# Reading an interface: a minibinder against sigma-24

Our target is the RNA polymerase subunit sigma-24 from Candidatus Wildermuthbacteria, possibly just one domain of it. The site is largely helical, with stretches from both ends of the chain offering a mix of aromatic, aliphatic and charged side chains.

Here is the target: MEETNQYFSQLYDQYITRIYRFVYLKVSSVETAEDLSSEVFLRLYKRLREPGREIQNPQAFLYQIARNVVADHYRGRRVTTISIEKTTIEIEDIGDPTQGQAEVNLEMDRIRQALSQLQDDYQNLIIWRYIDELTVPEIAQIIGKSEGNIRVGVSRALEALREKIT

And here is our starting binder, 89 residues with four helices: MSLRRLWKLVLSSSDDDDDADAADEALAELLEELGELILKSSPFRKFKKRHKNRFDVVMEAGPNLSDDSIRRLFRRLRRRDDDDDDDDR

Co-folded model of the target and the binder:
Amino acid sequence: MEETNQYFSQLYDQYITRIYRFVYLKVSSVETAEDLSSEVFLRLYKRLREPGREIQNPQAFLYQIARNVVADHYRGRRVTTISIEKTTIEIEDIGDPTQGQAEVNLEMDRIRQALSQLQDDYQNLIIWRYIDELTVPEIAQIIGKSEGNIRVGVSRALEALREKIT
Amino acid sequence: MSLRRLWKLVLSSSDDDDDADAADEALAELLEELGELILKSSPFRKFKKRHKNRFDVVMEAGPNLSDDSIRRLFRRLRRRDDDDDDDDR
Repeated sequence: MEETNQYFSQLYDQYITRIYRFVYLKVSSVETAEDLSSEVFLRLYKRLREPGREIQNPQAFLYQIARNVVADHYRGRRVTTISIEKTTIEIEDIGDPTQGQAEVNLEMDRIRQALSQLQDDYQNLIIWRYIDELTVPEIAQIIGKSEGNIRVGVSRALEALREKIT
Repeated sequence: MSLRRLWKLVLSSSDDDDDADAADEALAELLEELGELILKSSPFRKFKKRHKNRFDVVMEAGPNLSDDSIRRLFRRLRRRDDDDDDDDR
């Protein structure tokens, strides 16, 4: 078994959850999120097969691929989105939801929809900082900007989200 | 803190710095909960299981698969309506 395949499998297991969640929050479609997550890891696999290319920061690299895959998706859909997509989070695996749980699911979908209305950079900052719980230095490595720039951007993104919700 | 109390903090913040800080902190907790709900969903769990198995097949076939063959494999993983002609709308 190739060392490249072992390394890919390790990165896949470590990041598939976060990458799917990031992509899902960006496209709000189960089928699209699955397709784009597959493309992210296909691009990773192709890169790992290139000789002599060590990846110094796999987390930043994967999020850069994920951002690019999402951007490519929207570039290809310039006219309209026709898909009938689920916009509500389904929680089927926790059994029959109580009345209180159904209210929670609807309220979380309100946040998701407000997030989708923000500009692209703000969406990324919120997802990375608060949903994936990356640190400011880690986010700075993804974007290639100063930590001060990231702190200001996160603060502005959170304020913009609050305004969409209220 | 309950989600209803978090929402109350978010929706009530209008005019002072302490309210804004509390609202931001509450919103961060709501965002974390959103992230967790997505991971509990049945579509994600089914995806994770299917997706790993298909990459195991790709890795076993590895150096002999062209990029087109790999993409065809992943397209077969997606459900598609065989009647899906392009209708621009």

However plausible they sound, the structures and binding effects we discuss are computed, never measured. Each variant is built on the running best and compared with it.

## 1. L30D and R71W

If the binder undergoes L30D and R71W, its complex with the target is predicted to form far less readily. Beforehand, L30 in the binder's helix 2 rests against the target's I111, and R71 in helix 4 against the target's L42. Afterwards, the complex has no reliable placement at all. Putting a carboxylate beside isoleucine is probably costly, but the bulky tryptophan could share the blame. We keep the starting design.

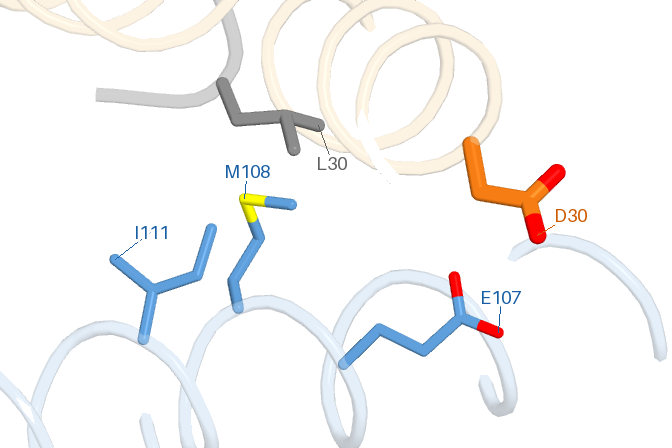
L30D near the target's E107, M108 and I111, with the variant overlaid on the earlier pose; in the close-ups, old side chains are gray, new ones orange and target residues blue. The close-ups each come from a single predicted structure, whose polar contacts are dashed; the description keeps to bonds found in a majority of the models.

## 2. E33I and P63I

Were the binder to take on E33I and P63I, we would expect essentially no change in binding. In helix 2, isoleucine meets the target's M108 just as glutamate did. Loop position 63 goes from no stable contact to grazing the target's R49. Extra hydrophobicity apparently buys little here, and neither change is kept.

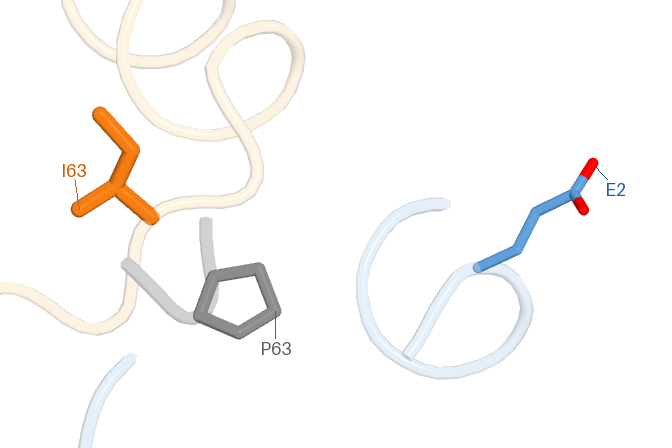
P63I, shown with the target's E2.

## 3. A23I, G35F, F55Y and F74L

Now A23I, G35F, F55Y and F74L: predicted binding is sharply down against the running best. In helix 3, the binder's F55 sits among the target's F8, Y12, F41 and L42. Tyrosine moves out to Y12 and D13, while the binder's L74, in helix 4, takes over that hydrophobic pocket. In helix 2, I23 leans more fully on the target's R162, and F35 trades glycine's backbone hydrogen bond to the target's R21 for contact with I131. The rearrangement looks costly, though we cannot single out a culprit. We drop all four.

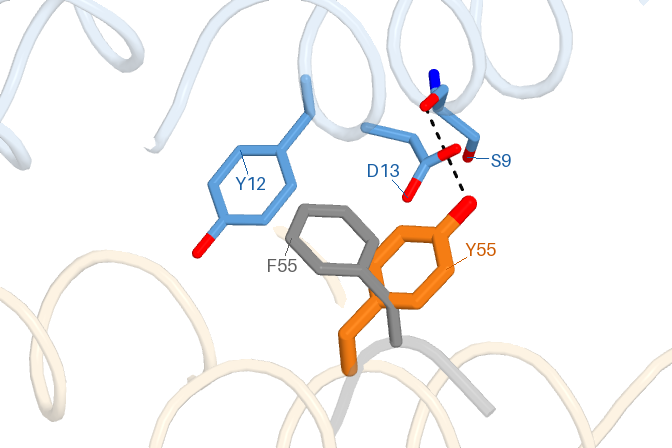
F55Y with the target's S9, Y12 and D13, the old binder overlaid on the new pose.

## 4. L37I and R50Y

In the L37I, R50Y variant, predicted recognition of the target improves over the running best. Isoleucine in helix 2 keeps leucine's contact with the target's M108 and adds I91, a reasonable hydrophobic match. In helix 3, position 50 gives up its salt bridge to the target's E34, and tyrosine finds no lasting partner. The binder's K52 also gains a hydrogen bond to the target's S9. We cannot divide the credit, but both changes go forward in the new running best.

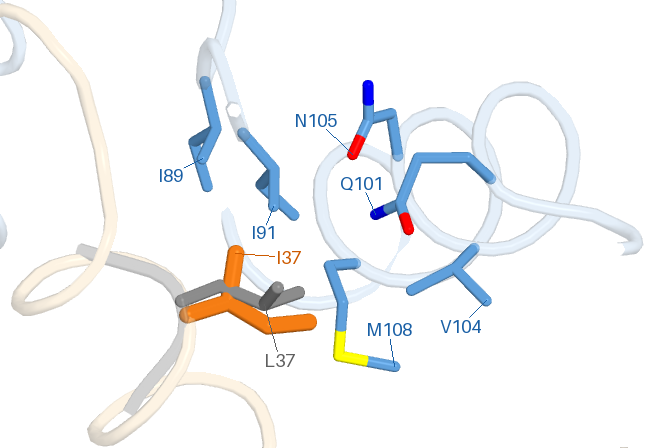
L37I among the target's I89, I91, Q101, V104, N105 and M108.

## 5. E32A, E33R, F55N and I70M

Together, E32A, E33R, F55N and I70M render the binder less potent in prediction. Alanine removes a like-charge pairing with the target's E133, while arginine only brushes the target's M108. Asparagine at 55 leaves the pocket to hydrogen-bond with the target's S9 and D13, and methionine in helix 4 extends from the target's L42 to F8 and Y45. The new polar bonds probably fail to repay the loss of a buried ring. Nothing is carried forward.

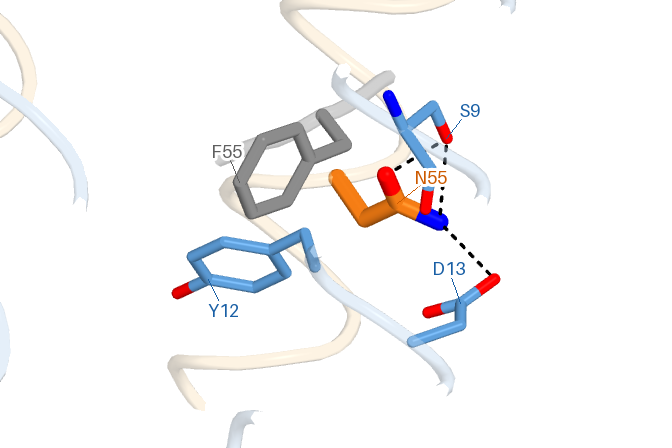
F55N with the target's S9, Y12 and D13, the old binder overlaid on the new pose.

## 6. V10Q and S42R

Take the V10Q, S42R variant, which is predicted to associate about as readily as the running best. In helix 1, valine skims the target's I165 and T166, whereas glutamine lies against R162 and T166. In helix 3, arginine replaces a serine with no steady partner, but only just reaches the target's D93 and I94. Both positions seem peripheral, and we keep neither change.

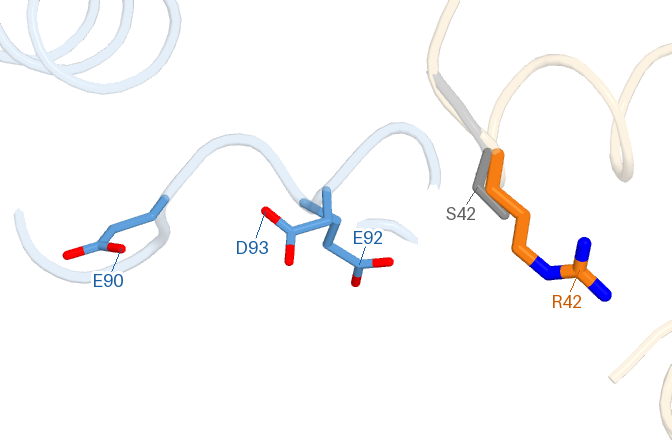
S42R near the target's E90, E92 and D93.

## 7. A20E, E32Y, G35W and R71N

If the binder undergoes A20E, E32Y, G35W and R71N, the modelled complex forms much less readily. Tryptophan pushes in among the target's R21, Y24, L25 and I131, and the backbone bond from position 35 disappears again. The binder's L27 and L30 lose contacts too, suggesting that the bulk unsettles helix 2. Glutamate at 20 stays marginal, and tyrosine at 32 rests on the target's E133. Position 71 exchanges a salt bridge with the target's E39 for a hydrogen bond to K46. The running best stands.

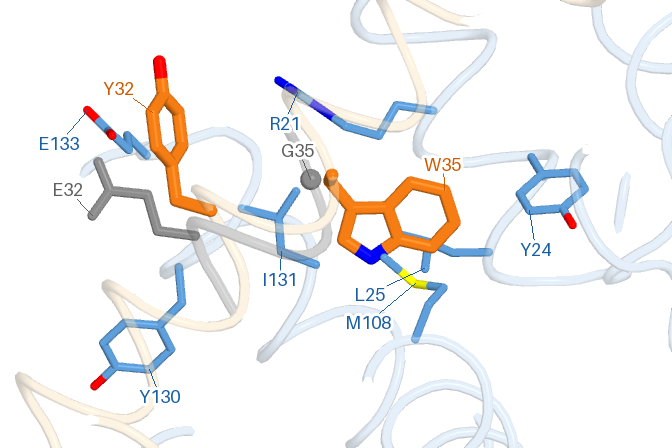
G35W and E32Y with the target's R21, Y24, L25, M108, Y130, I131 and E133.

## 8. L11A and K52L

Were the binder to take on L11A and K52L, the predicted result would be a loss of binding. Alanine in helix 1 no longer reaches the target's T166. Leucine at 52 preserves lysine's contacts with the target's Y12, but can supply neither the hydrogen bond to S9 nor the salt bridge to D13. Either loss could matter, and both changes are set aside.

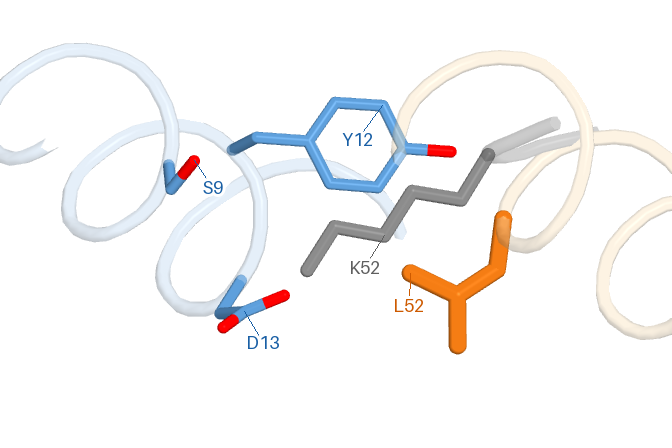
K52L beside the target's S9, Y12 and D13.

## 9. K48N and F55Y

Next, K48N and F55Y: computed binding is down against the running best. Position 48, in helix 3, loses only a light touch on the target's I16 and T17. Tyrosine at 55 hydrogen-bonds to the target's D13 but abandons F41 and L42, and the binder's K52 loses its hydrogen bonds. My inference is that the hydroxyl draws the ring toward polar partners and out of the pocket. Neither change stays.

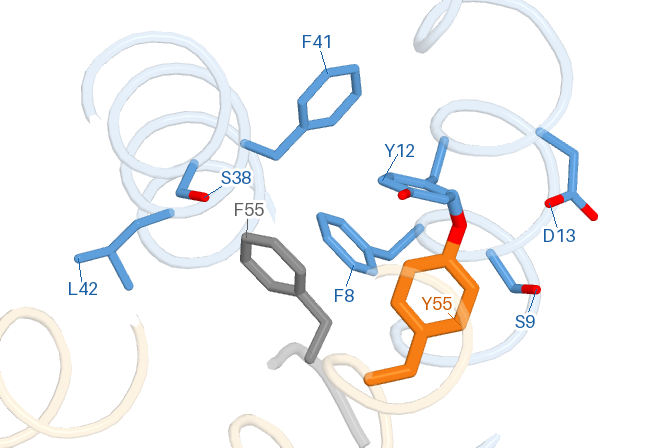
F55Y with the target's F8, S9, Y12, D13, S38, F41 and L42.

## 10. E32R, L39I, M59P and R78F

In the E32R, L39I, M59P, R78F variant, predicted recognition is far poorer than in the running best. Arginine at 32 does form a salt bridge with the target's E133, and isoleucine at 39 retains the target's T17 and R21. But proline, a poor fit for helix 3, surrenders methionine's hold on the target's F8 and Y45. In helix 4, phenylalanine at 78 touches the target's S38 and forfeits salt bridges to E31 and D35. Those losses plausibly outweigh the repaired charge, and we discard the set.

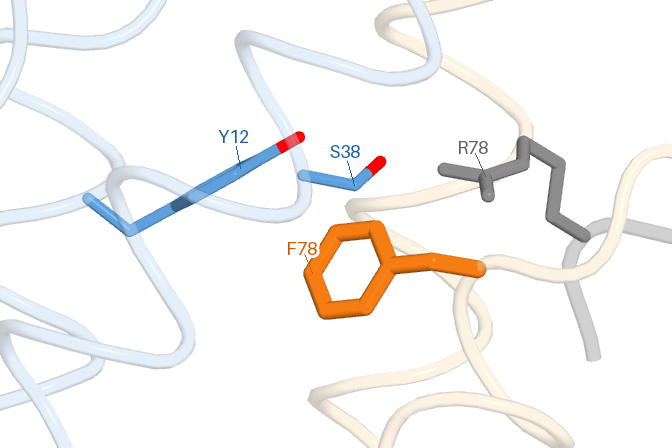
R78F with the target's Y12 and S38, the old binder overlaid on the new pose.

## 11. A23K and F55N

A23K and F55N render the binder much less potent, by prediction. Lysine lies against the target's R162, which alanine scarcely reached, bringing positive charges together. Asparagine again leaves the target's F8, F41 and L42 for S9, and the binder's K52 loses its salt bridge to the target's D13. Vacating the pocket is a likely cause, with lysine perhaps adding to the cost. We keep neither.

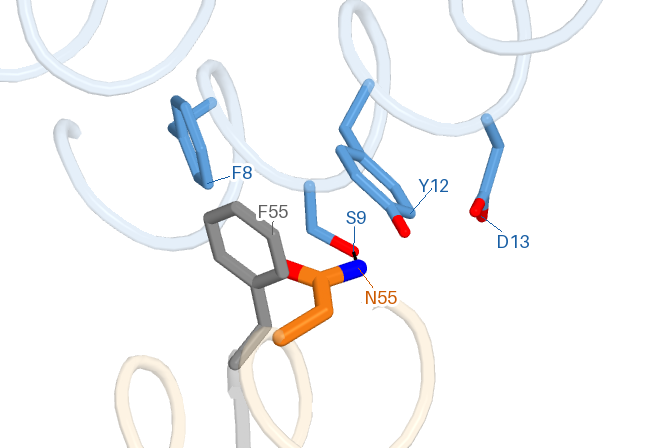
F55N with the target's F8, S9, Y12 and D13, the old binder overlaid on the new pose.

## 12. D24W, I37F, I38W and D67E

Consider the D24W, I37F, I38W, D67E variant, expected to associate far less readily than the running best. Tryptophan at 24 loses aspartate's salt bridge to the target's R162. Phenylalanine at 37 moves from the target's I91 and M108 to V104, while tryptophan at 38 gains Y20 and M108 but loses L25. Glutamate at 67, in helix 4, preserves the bridge to the target's K46. So many new rings probably crowd helix 2, and the running best remains.

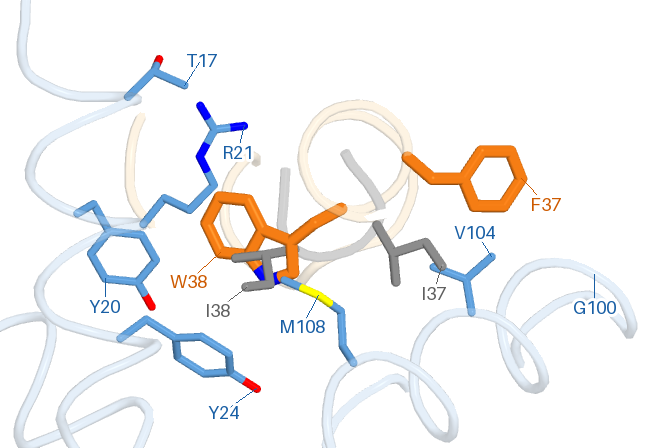
I38W and I37F with the target's T17, Y20, R21, Y24, G100, V104 and M108.

## 13. L27Y, D67E, R71I and F74L

If the binder undergoes L27Y, D67E, R71I and F74L, its complex is predicted to form much less readily. The pose shifts. Tyrosine in helix 2 loses leucine's contacts with the target's L158 and L161, lying against R162 and I165 instead. Along helix 4, position 67 switches its salt bridge from the target's K46 to R49, isoleucine loses the bridge to E39, and leucine moves from S38 to Y45. With so much moving, blame is hard to place. None is retained.

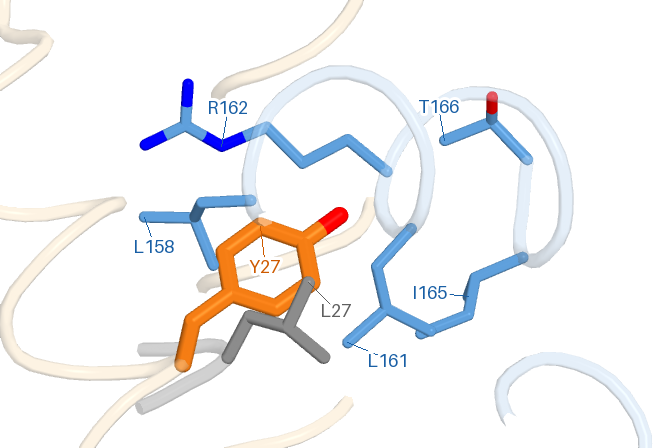
L27Y with the target's L158, L161, R162, I165 and T166.

## 14. I37L, P43A, H51N and F74Y

Were the binder to take on I37L, P43A, H51N and F74Y, the predicted result would be an improvement in binding. Leucine returns to 37, keeping the target's M108 and swapping I91 for N105. In helix 3, alanine loosens proline's contact with the target's V30, and asparagine preserves histidine's hydrogen bonds to Y12 and S38. Tyrosine at 74 stays against the target's S38, adds a hydrogen bond to it and reaches L42. That hydroxyl is an attractive explanation, but no variant isolates it. All four enter the new running best.

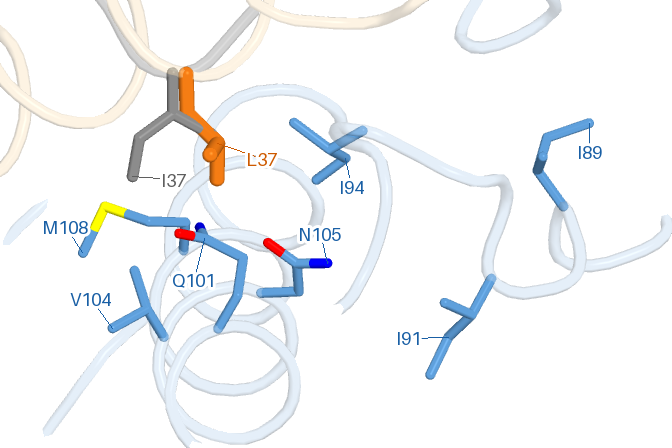
I37L among the target's I89, I91, I94, Q101, V104, N105 and M108.

## 15. S13A, D24N, L37K and S42K

Now S13A, D24N, L37K and S42K: predicted binding is about flat. Loop position 13 still grazes the target's R162, and position 42 remains unengaged. Asparagine at 24 replaces the salt bridge to R162 with a hydrogen bond. Lysine at 37 keeps the target's N105 and M108, presumably through its aliphatic stem, and hydrogen-bonds to N105. These look like fair exchanges, and the running best stays.

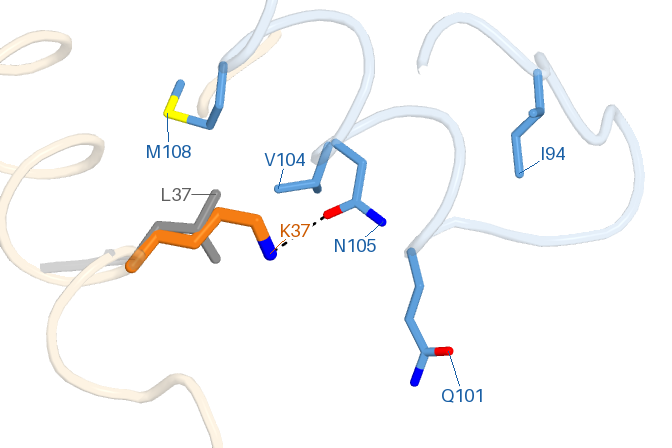
L37K among the target's I94, Q101, V104, N105 and M108.

## 16. F44Y and F47Y

In the F44Y, F47Y variant, predicted recognition roughly equals that of the running best. Both helix 3 rings keep their neighbors, including the target's Y20. Tyrosine at 44 adds a hydrogen bond to the target's T17, and tyrosine at 47 bonds to S38. Such bonds may merely replace bonds to water. Neither change is adopted.

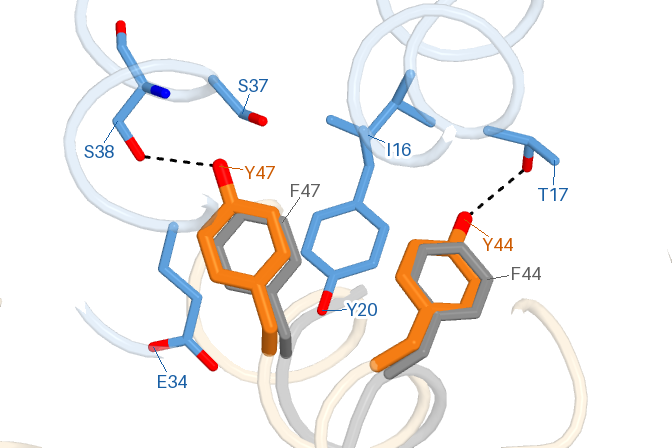
F47Y and F44Y with the target's I16, T17, Y20, E34, S37 and S38.

## What this target wants

The overall best is variant 14, which carries P43A, R50Y, H51N and F74Y relative to the start. It is predicted to bind far better than the starting design, with a confidently modelled interface.

Its sequence is: MSLRRLWKLVLSSSDDDDDADAADEALAELLEELGELILKSSAFRKFKKYNKNRFDVVMEAGPNLSDDSIRRLYRRLRRRDDDDDDDDR

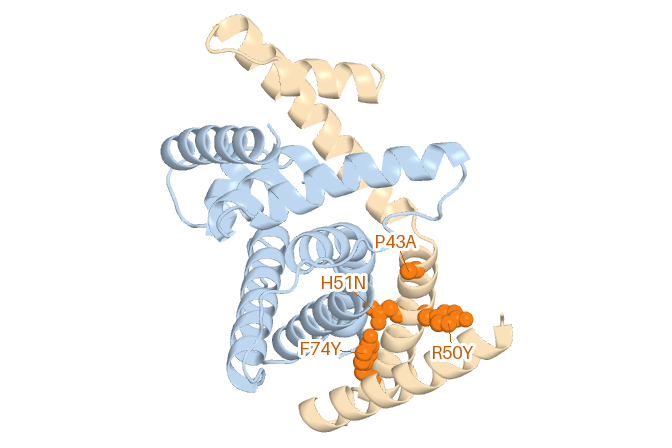
The final complex, with the target pale blue, the binder pale orange and side chains that differ from the start as orange spheres.

The predictions favor phenylalanine at binder position 55, seated among the target's F8, Y12, F41 and L42, with M59 alongside. Every variant with tyrosine or asparagine at 55 fares worse, although each carries other changes. Along helix 2, they favor aliphatic side chains at 27, 30, 31, 34 and 38, covering the target's L25, I111, I126 and L161, and glycine at 35. The binder's W7 also lies against the target's I111 and I165, though no variant tests it.

Around that core, the favored design has aromatic rings at 44 and 47, hydrogen-bonding side chains at 51 and 74 facing the target's S38, and positive charges at 52, 71 and 78 facing the target's D13, E39, E34 and D35. Position 37 appears to accept leucine, isoleucine or lysine.

The predictions argue against large rings at 27, 35 and 38, a charge at 30 and proline at 59, all inferred from combined changes. Above all, they discourage giving up a well-filled hydrophobic pocket for a new hydrogen bond.